The target is a PaREP1 domain-containing protein from Thermoprotei.

Target sequence: MVQELPKPWFNLEAYKKTRLEEAKYEAEIARKFLEQNLIRNAAGKAFQAWKALVAALAVDKRNELEKLYPGYVKIRGNKRVKRVDWVILIMPTTLLKEVAMIISDEVNNFTNMALLLHQYQYNGPDKEGVVSFYRSDEMAKQDILRLLSEIDKLTAS

Starting binder: QSDYIDLNIDFDELFDAFDSGDPEEVDRFFDSILEDVPTSSDSDRLFYIENKEDNSVVLLDENGNILAKITFEPDNFGRALLFLMDLFFFLD

Folding the sequences together gives this model.
Amino acid sequence: MVQELPKPWFNLEAYKKTRLEEAKYEAEIARKFLEQNLIRNAAGKAFQAWKALVAALAVDKRNELEKLYPGYVKIRGNKRVKRVDWVILIMPTTLLKEVAMIISDEVNNFTNMALLLHQYQYNGPDKEGVVSFYRSDEMAKQDILRLLSEIDKLTAS
Amino acid sequence: QSDYIDLNIDFDELFDAFDSGDPEEVDRFFDSILEDVPTSSDSDRLFYIENKEDNSVVLLDENGNILAKITFEPDNFGRALLFLMDLFFFLD
């Protein structure tokens, strides 16, 4: 089926809908990895699902976010886009927490979990708590399931 | 035919660029993958077809011309890439 790719600066609502669909799809993949007992892979997909969800929810907070991300970003071909629109589009990990704080207390709190799962994805379980606060794959799995449940809740409309 | 490019995305590089929060790193990544892709018409409309059987997306202009094909590994699907291509694909 041919679909039009929405432009976030023209049609923020279509952009939001598409990122919500992405979040649901990535969450489904995360659940498939859990069924295969591939816990680190599941953490990675759950994190990507969460970033997509935050990007969608950030649409509703664009005016507030513009105060944090004013001005323009120069991109390919000497084009410029508003920095806030670039942030909402890319949703870089380095800015994820700051954006989440603007969205809501609930999203902010689950973003902490998502960032811990991101760290666990790269480092694996760590009994010493140096490079991950998940001492075992089972601890991480429990939080992956909590994050996926929150994604389901927030994408259910 | 030379009317579209099969794009092989290095998703590790993509995610590293997205993680950085640096617009120049994201721009450099897209310059590298779009170097050989023809510029589109003056329209700023981009269309796509998702082919789940072969884990690919075909990008189209408003006239139905195929501009590019992106093939994903099954666990690397990313709609964010498609939105970024809309931003970077039309140079004027």
């Amino acid at each position: 089926m041919v679909q039009e790719l929405p432009k976030p600066w023209f049609n923020l609502e279509a952009y939001k809908k598409t990122r919500l669909e992405e979040a649901k799809y990535e969450a489904e993949i995360a659940r498939k990895f859990l069924e295969q007992n591939l816990i680190r892979n599941a953490a990675g997909k759950a994190f990507q699902a969460w970033k997509a969800l935050v990007a969608a929810l950030a649409v509703d907070k664009r005016n507030e976010l513009e105060k944090l991300y004013p001005g323009y970003v120069k991109i390919r071909g000497n084009k410029r886009v508003k920095r806030v629109d670039w942030v909402i589009l890319i949703m870089p990990t380095t800015l994820l927490k700051e954006v989440a704080m603007i969205i809501s207390d609930e999203v902010n709190n689950f973003t902490n979990m998502a960032l811990l799962l991101h760290q666990y994805q790269y480092n694996g379980p760590d009994k010493e708590g140096v490079v991950s606060f998940y001492r075992s794959d089972e601890m991480a799995k429990q939080d992956i399931l909590r994050l996926l449940s929150e994604i389901d809740k927030l994408t259910a409309s | 035919q030379s009317d579209y490019i099969d794009l092989n995305i290095d998703f590790d590089e993509l995610f590293d660029a997205f993680d950085s929060g640096d617009p120049e790193e994201v721009d450099r990544f897209f310059d590298s993958i779009l170097e050989d892709v023809p510029t589109s018409s003056d329209s700023d409309r981009l269309f796509y077809i998702e082919n789940k059987e072969d884990n690919s997306v075909v990008l189209l202009d408003e006239n139905g011309n195929i501009l590019a094909k992106i093939t994903f590994e099954p666990d690397n699907f990313g709609r964010a890439l498609l939105f970024l291509m809309d931003l970077f694909f039309f140079l004027d």

All structures and binding effects here are model predictions, and experiments might show something different.

The first candidate carries Leu34Ala + Phe88Trp + Asp92Gln, and predicted affinity rises, making it the reference, the design to beat. In binder helix 3, Phe88 lay against target Arg76, whereas Trp88 rests on target Leu5 and Lys7. Ala34 gives up most of the leucine's contact with Arg76, and the Gln92 backbone hydrogen-bonds to target Lys79. The larger ring may suit the target's N-terminal segment, but its effect is not isolated.

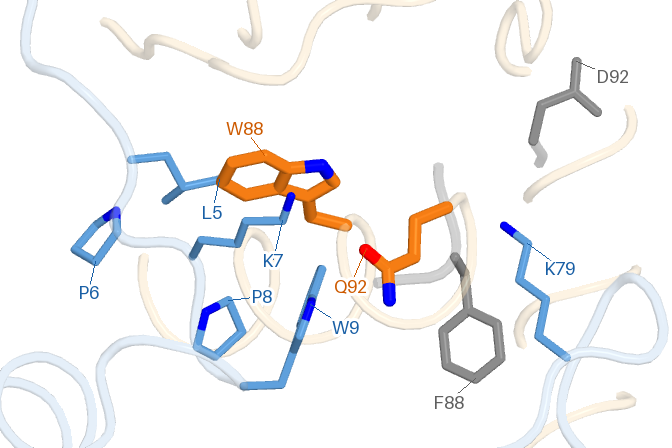
Phe88Trp + Asp92Gln near target Leu5, Lys7, Trp9 and Lys79, with old side chains gray, new ones orange and target residues blue. Only one of the repeated predictions is pictured each time, with dashes for its possible hydrogen bonds; only those that persist from model to model count as bonds in the text.

With Asp86Ile alone, predicted binding is much stronger. The aspartate in helix 3 only grazed target Leu89, while isoleucine packs against both Leu89 and Ile90. Replacing a charge with a branched hydrocarbon beside this hydrophobic patch probably explains the gain. Ile86 joins the reference.

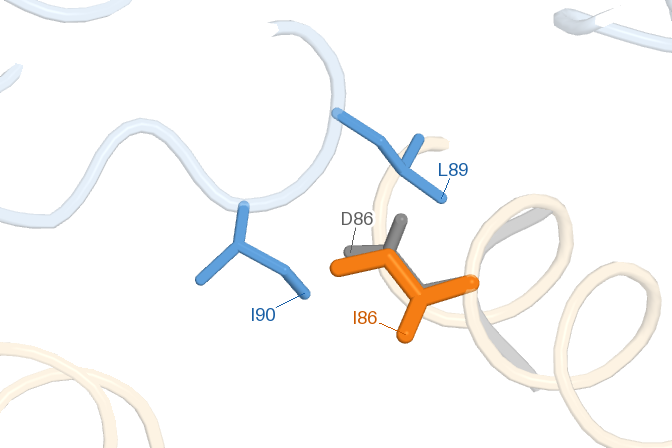
Asp86Ile beside target Leu89 and Ile90.

Asp19Leu + Phe30Asp + Phe47Val is far less likely to bind, by the model. It has no reliable placement, so only the old contacts can guide us. Asp19, in binder helix 1, forms a salt bridge with target Lys51 and hydrogen-bonds to Thr93, which a leucine side chain cannot do. Binder Phe47 covers target Val2 to Glu4, while Phe30 only brushes target Arg76.

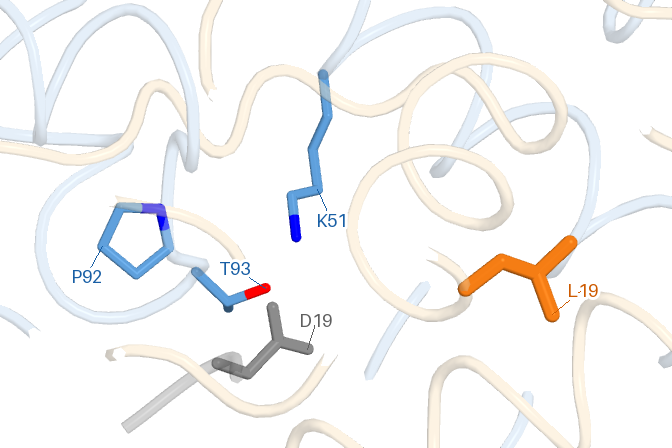
Asp19Leu, overlaid on the reference pose, with target Lys51, Pro92 and Thr93.

Asp75Glu makes the modelled interaction weaker. The aspartate, in a binder loop, sat against target Ile29; the glutamate instead hydrogen-bonds to target Lys45 through its backbone. Hydrogen bonds from binder Asn76 to Lys45 and from binder Asp16 to target Tyr122 disappear. Since the charge is unchanged, the extra length may disturb the fit.

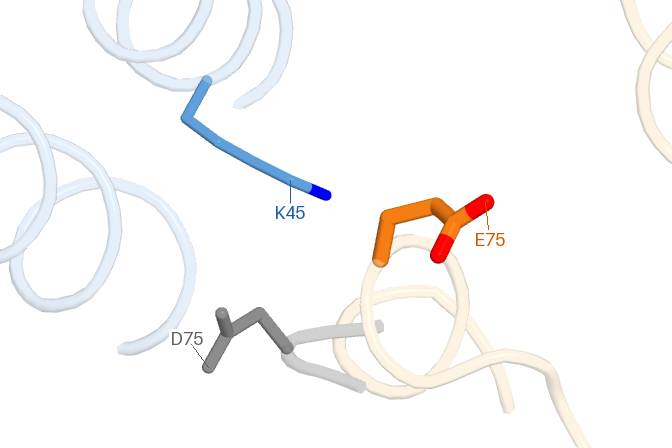
Asp75Glu next to target Lys45.

For Val26Asn + Tyr48Lys + Leu82Ser, predicted affinity falls sharply, and the model cannot settle on a bound arrangement. In the reference, Val26 touches target Trp86, Leu82 meets target Arg19 and Glu22, and Tyr48 in strand 2 lies along target Gln3 to Leu5, pairing backbones with Gln3. Putting strongly polar side chains at all three sites plausibly costs packing.

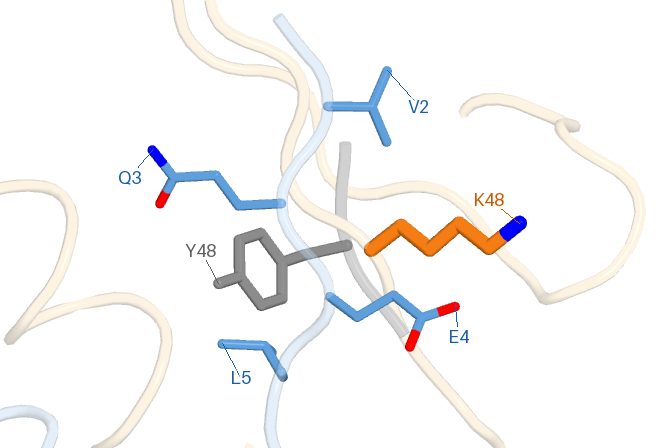
Tyr48Lys alongside target Val2 to Leu5.

Asp31Gln leaves predicted binding about the same. The glutamine in helix 2 leans on target Arg76, which the aspartate hardly reached, but contacts with target Ile29 and Leu5 are lost elsewhere. These changes may offset each other, and the reference keeps Asp31.

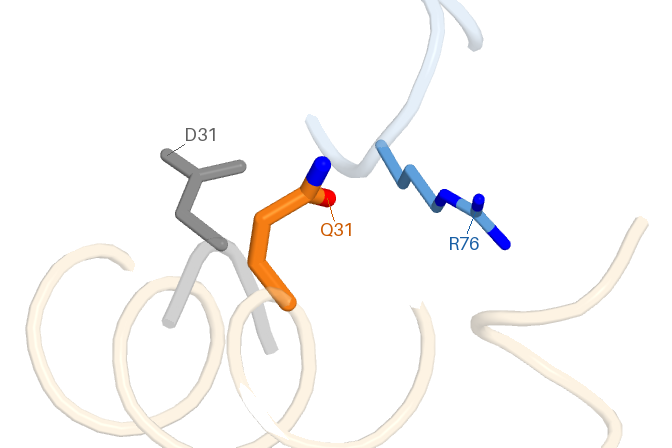
Asp31Gln beside target Arg76.

The calculation strongly disfavors Asp19Phe + Phe47Leu + Asp75Tyr and gives no trustworthy pose. Phenylalanine cannot reproduce the salt bridge from Asp19 to target Lys51, leucine removes the ring lying over the target's N-terminus, and tyrosine adds bulk near target Ile29. Any of these could contribute.

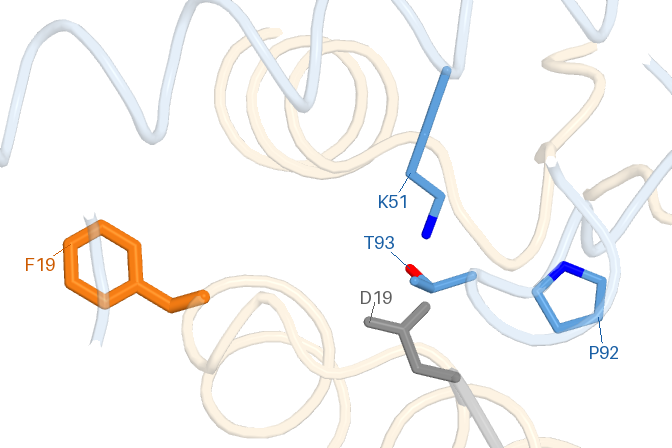
Asp19Phe, overlaid on the reference pose, near target Lys51, Pro92 and Thr93.

With Pro23Glu + Asp31Ser + Glu50Leu, the modelled interaction gets stronger. Glu23, in helix 2, keeps the proline's packing against target Val73 and Trp86 and adds a salt bridge to target Arg83. Position 31 still only skims target Arg76, and position 50 has no lasting target contact before or after. The new charge pair is the likeliest explanation, though it is not tested alone. All three substitutions pass into the reference.

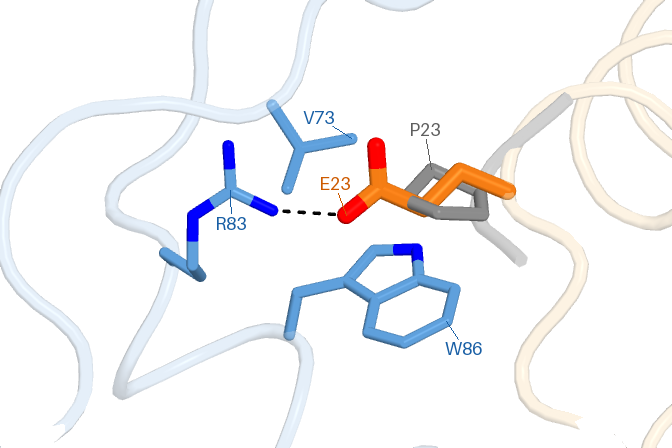
Pro23Glu among target Val73, Arg83 and Trp86.

Predicted binding is far weaker for Asp19Gly + Val26Ile + Phe47Ile, which cannot be positioned with confidence. Glycine offers target Lys51 no side chain and may loosen helix 1. The isoleucines also reshape the surfaces that met target Trp86 and Val2 to Glu4, so the cause remains uncertain.

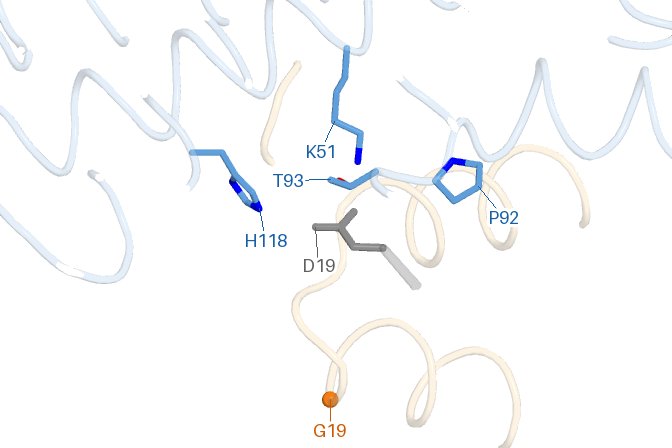
Asp19Gly, overlaid on the reference pose, with target Lys51, Pro92, Thr93 and His118.

Ser43Ala + Asp44Glu + Leu84Met lowers predicted affinity. Loop residue Asp44 formed a salt bridge with target Lys7, whereas Glu44 holds that lysine through a backbone hydrogen bond. Met84 contacts target Leu5 as the leucine did, and neither residue at position 43 steadily engages the target. The shorter acid may place its charge better.

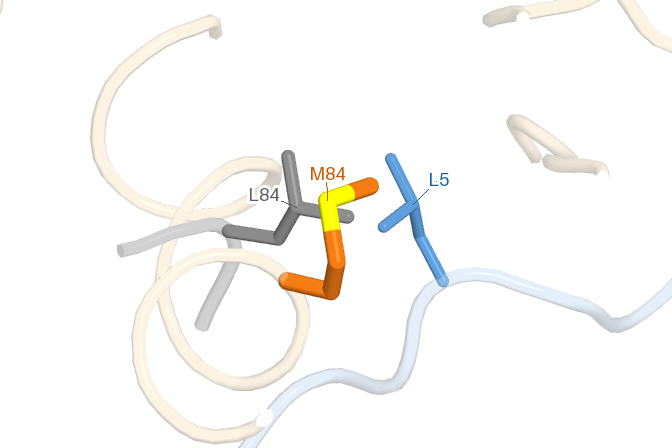
Leu84Met against target Leu5.

Val26Ile + Gly78Phe + Trp88Tyr is less likely to bind, by the model. Ile26 still meets target Trp86, and Phe78 packs against target Glu21, Glu22 and Tyr25, where glycine made little contact. Tyr88, however, loses the tryptophan's hold on target Leu5, Pro6, Lys7 and Trp9, and binder Phe77 leaves Tyr25. Those losses seem to outweigh the added packing.

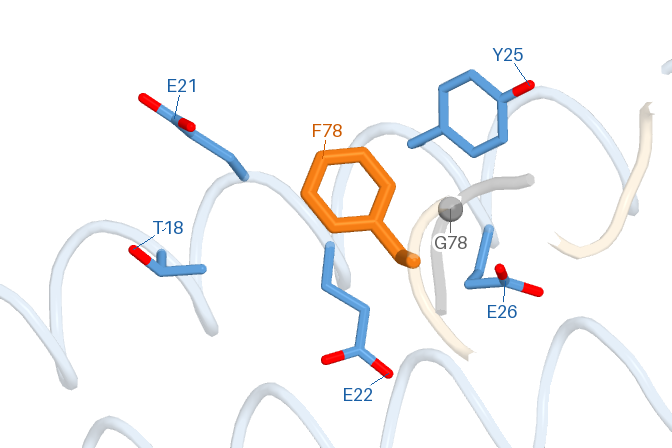
Gly78Phe facing target Glu21, Glu22 and Tyr25.

Predicted affinity falls steeply with Asp19Ser + Ser20Thr + Glu23Gln. Positions 19 and 20 let go of target Lys51, Thr93 and Thr94. Gln23 loses target Val73, Trp86 and the Arg83 salt bridge, merely brushing Arg76. Neutral polar groups apparently cannot stand in for this pair of acids, although Thr20 may share the blame.

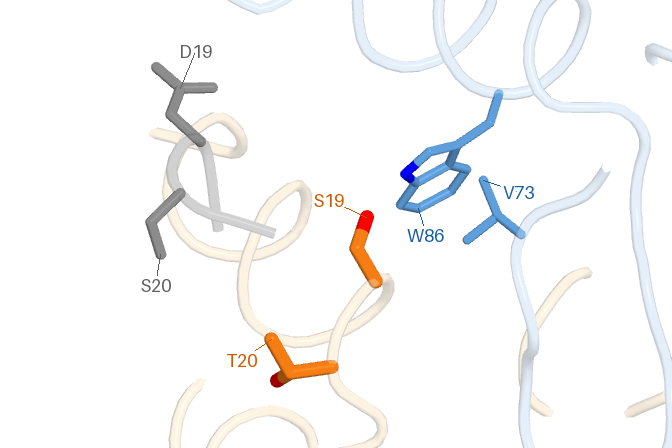
Asp19Ser + Ser20Thr, with the old binder overlaid on the new pose and target Val73 and Trp86 drawn.

Asp44Val + Phe47Met + Leu82Met is disfavored by the calculation. The methionines keep their predecessors' partners, target Val2 to Glu4 for position 47 and Arg19 for position 82. Val44 forfeits the salt bridge to target Lys7, again suggesting that Asp44 matters, though contacts with target Tyr122 and Tyr25 also vanish.

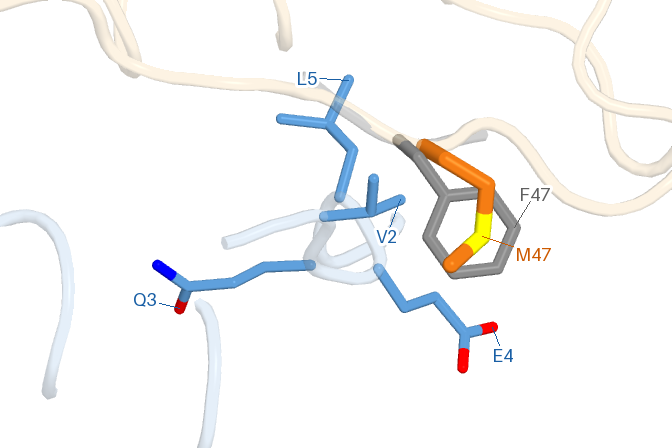
Phe47Met along target Val2 to Leu5.

The modelled interaction gets weaker with Asp16Ser + Asp75Gln + Gln92Arg. Ser16 drops the hydrogen bond to target Tyr122, and Gln75 retains the backbone bond to target Lys45 without the packing. Gln92 touched target Trp9 and bonded to Lys79; arginine instead brings a positive charge close to that lysine, probably a repulsive pairing.

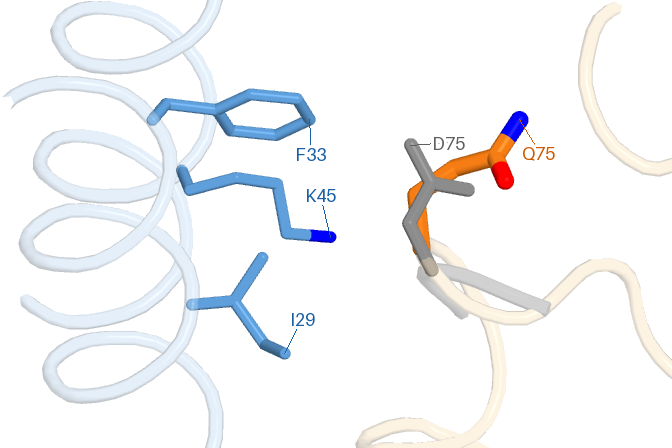
Asp75Gln near target Ile29, Phe33 and Lys45.

Met85Trp gives weaker predicted binding. The methionine in helix 3 nestles among target Leu5, Pro6, Pro8, Tyr15 and Thr18. Tryptophan keeps most of these and hydrogen-bonds to the Pro6 backbone, but loses Thr18, while binder Arg79 leaves target Glu26. The contacts do not clearly explain the decline; a flexible chain may simply fit better than a rigid ring.

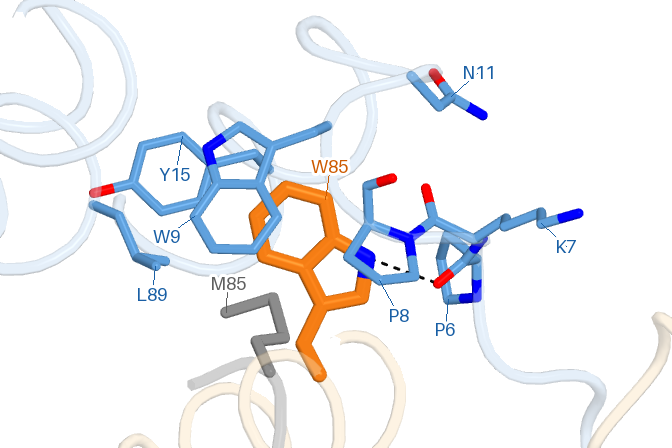
Met85Trp among target Pro6, Pro8, Trp9 and Tyr15.

The best design combines Pro23Glu + Asp31Ser + Leu34Ala + Glu50Leu + Asp86Ile + Phe88Trp + Asp92Gln, and its predicted binding is much stronger than that of the starting binder.

Final binder: QSDYIDLNIDFDELFDAFDSGDEEEVDRFFSSIAEDVPTSSDSDRLFYILNKEDNSVVLLDENGNILAKITFEPDNFGRALLFLMILWFFLQ

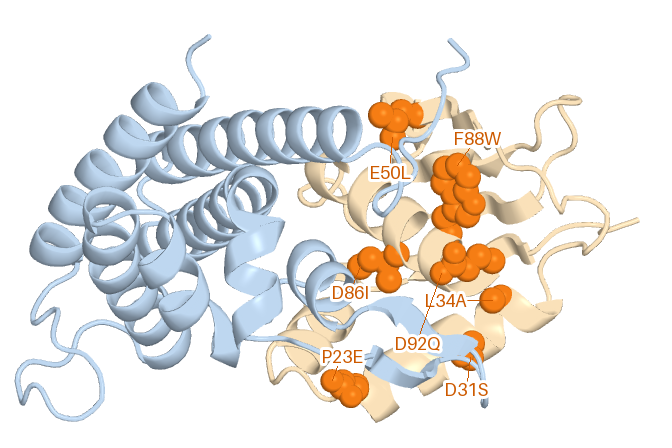
The final complex, with the target pale blue, the binder pale orange and side chains that differ from the start as orange spheres.

Against this target, the predictions favor a hydrophobic face on binder helix 3. The clearest evidence is for isoleucine at 86, against target Leu89 and Ile90. Methionine at 85 and, less certainly, tryptophan at 88 suit the target's proline-rich N-terminal segment. Binder Phe47 and Tyr48 lay aromatic rings along the start of that segment, and binder Val26 supplies a nonpolar partner for target Trp86.

Around this packing, the predictions favor acids facing the target's basic residues: binder Asp19 with Lys51, Glu23 with Arg83, and Asp44 with Lys7. Every candidate lacking Asp19 fares much worse, though each carries other substitutions too. The calculations argue against removing these acids, lengthening Asp75, enlarging Met85 to tryptophan, making the packing positions strongly polar, or placing a positive charge beside target Lys79.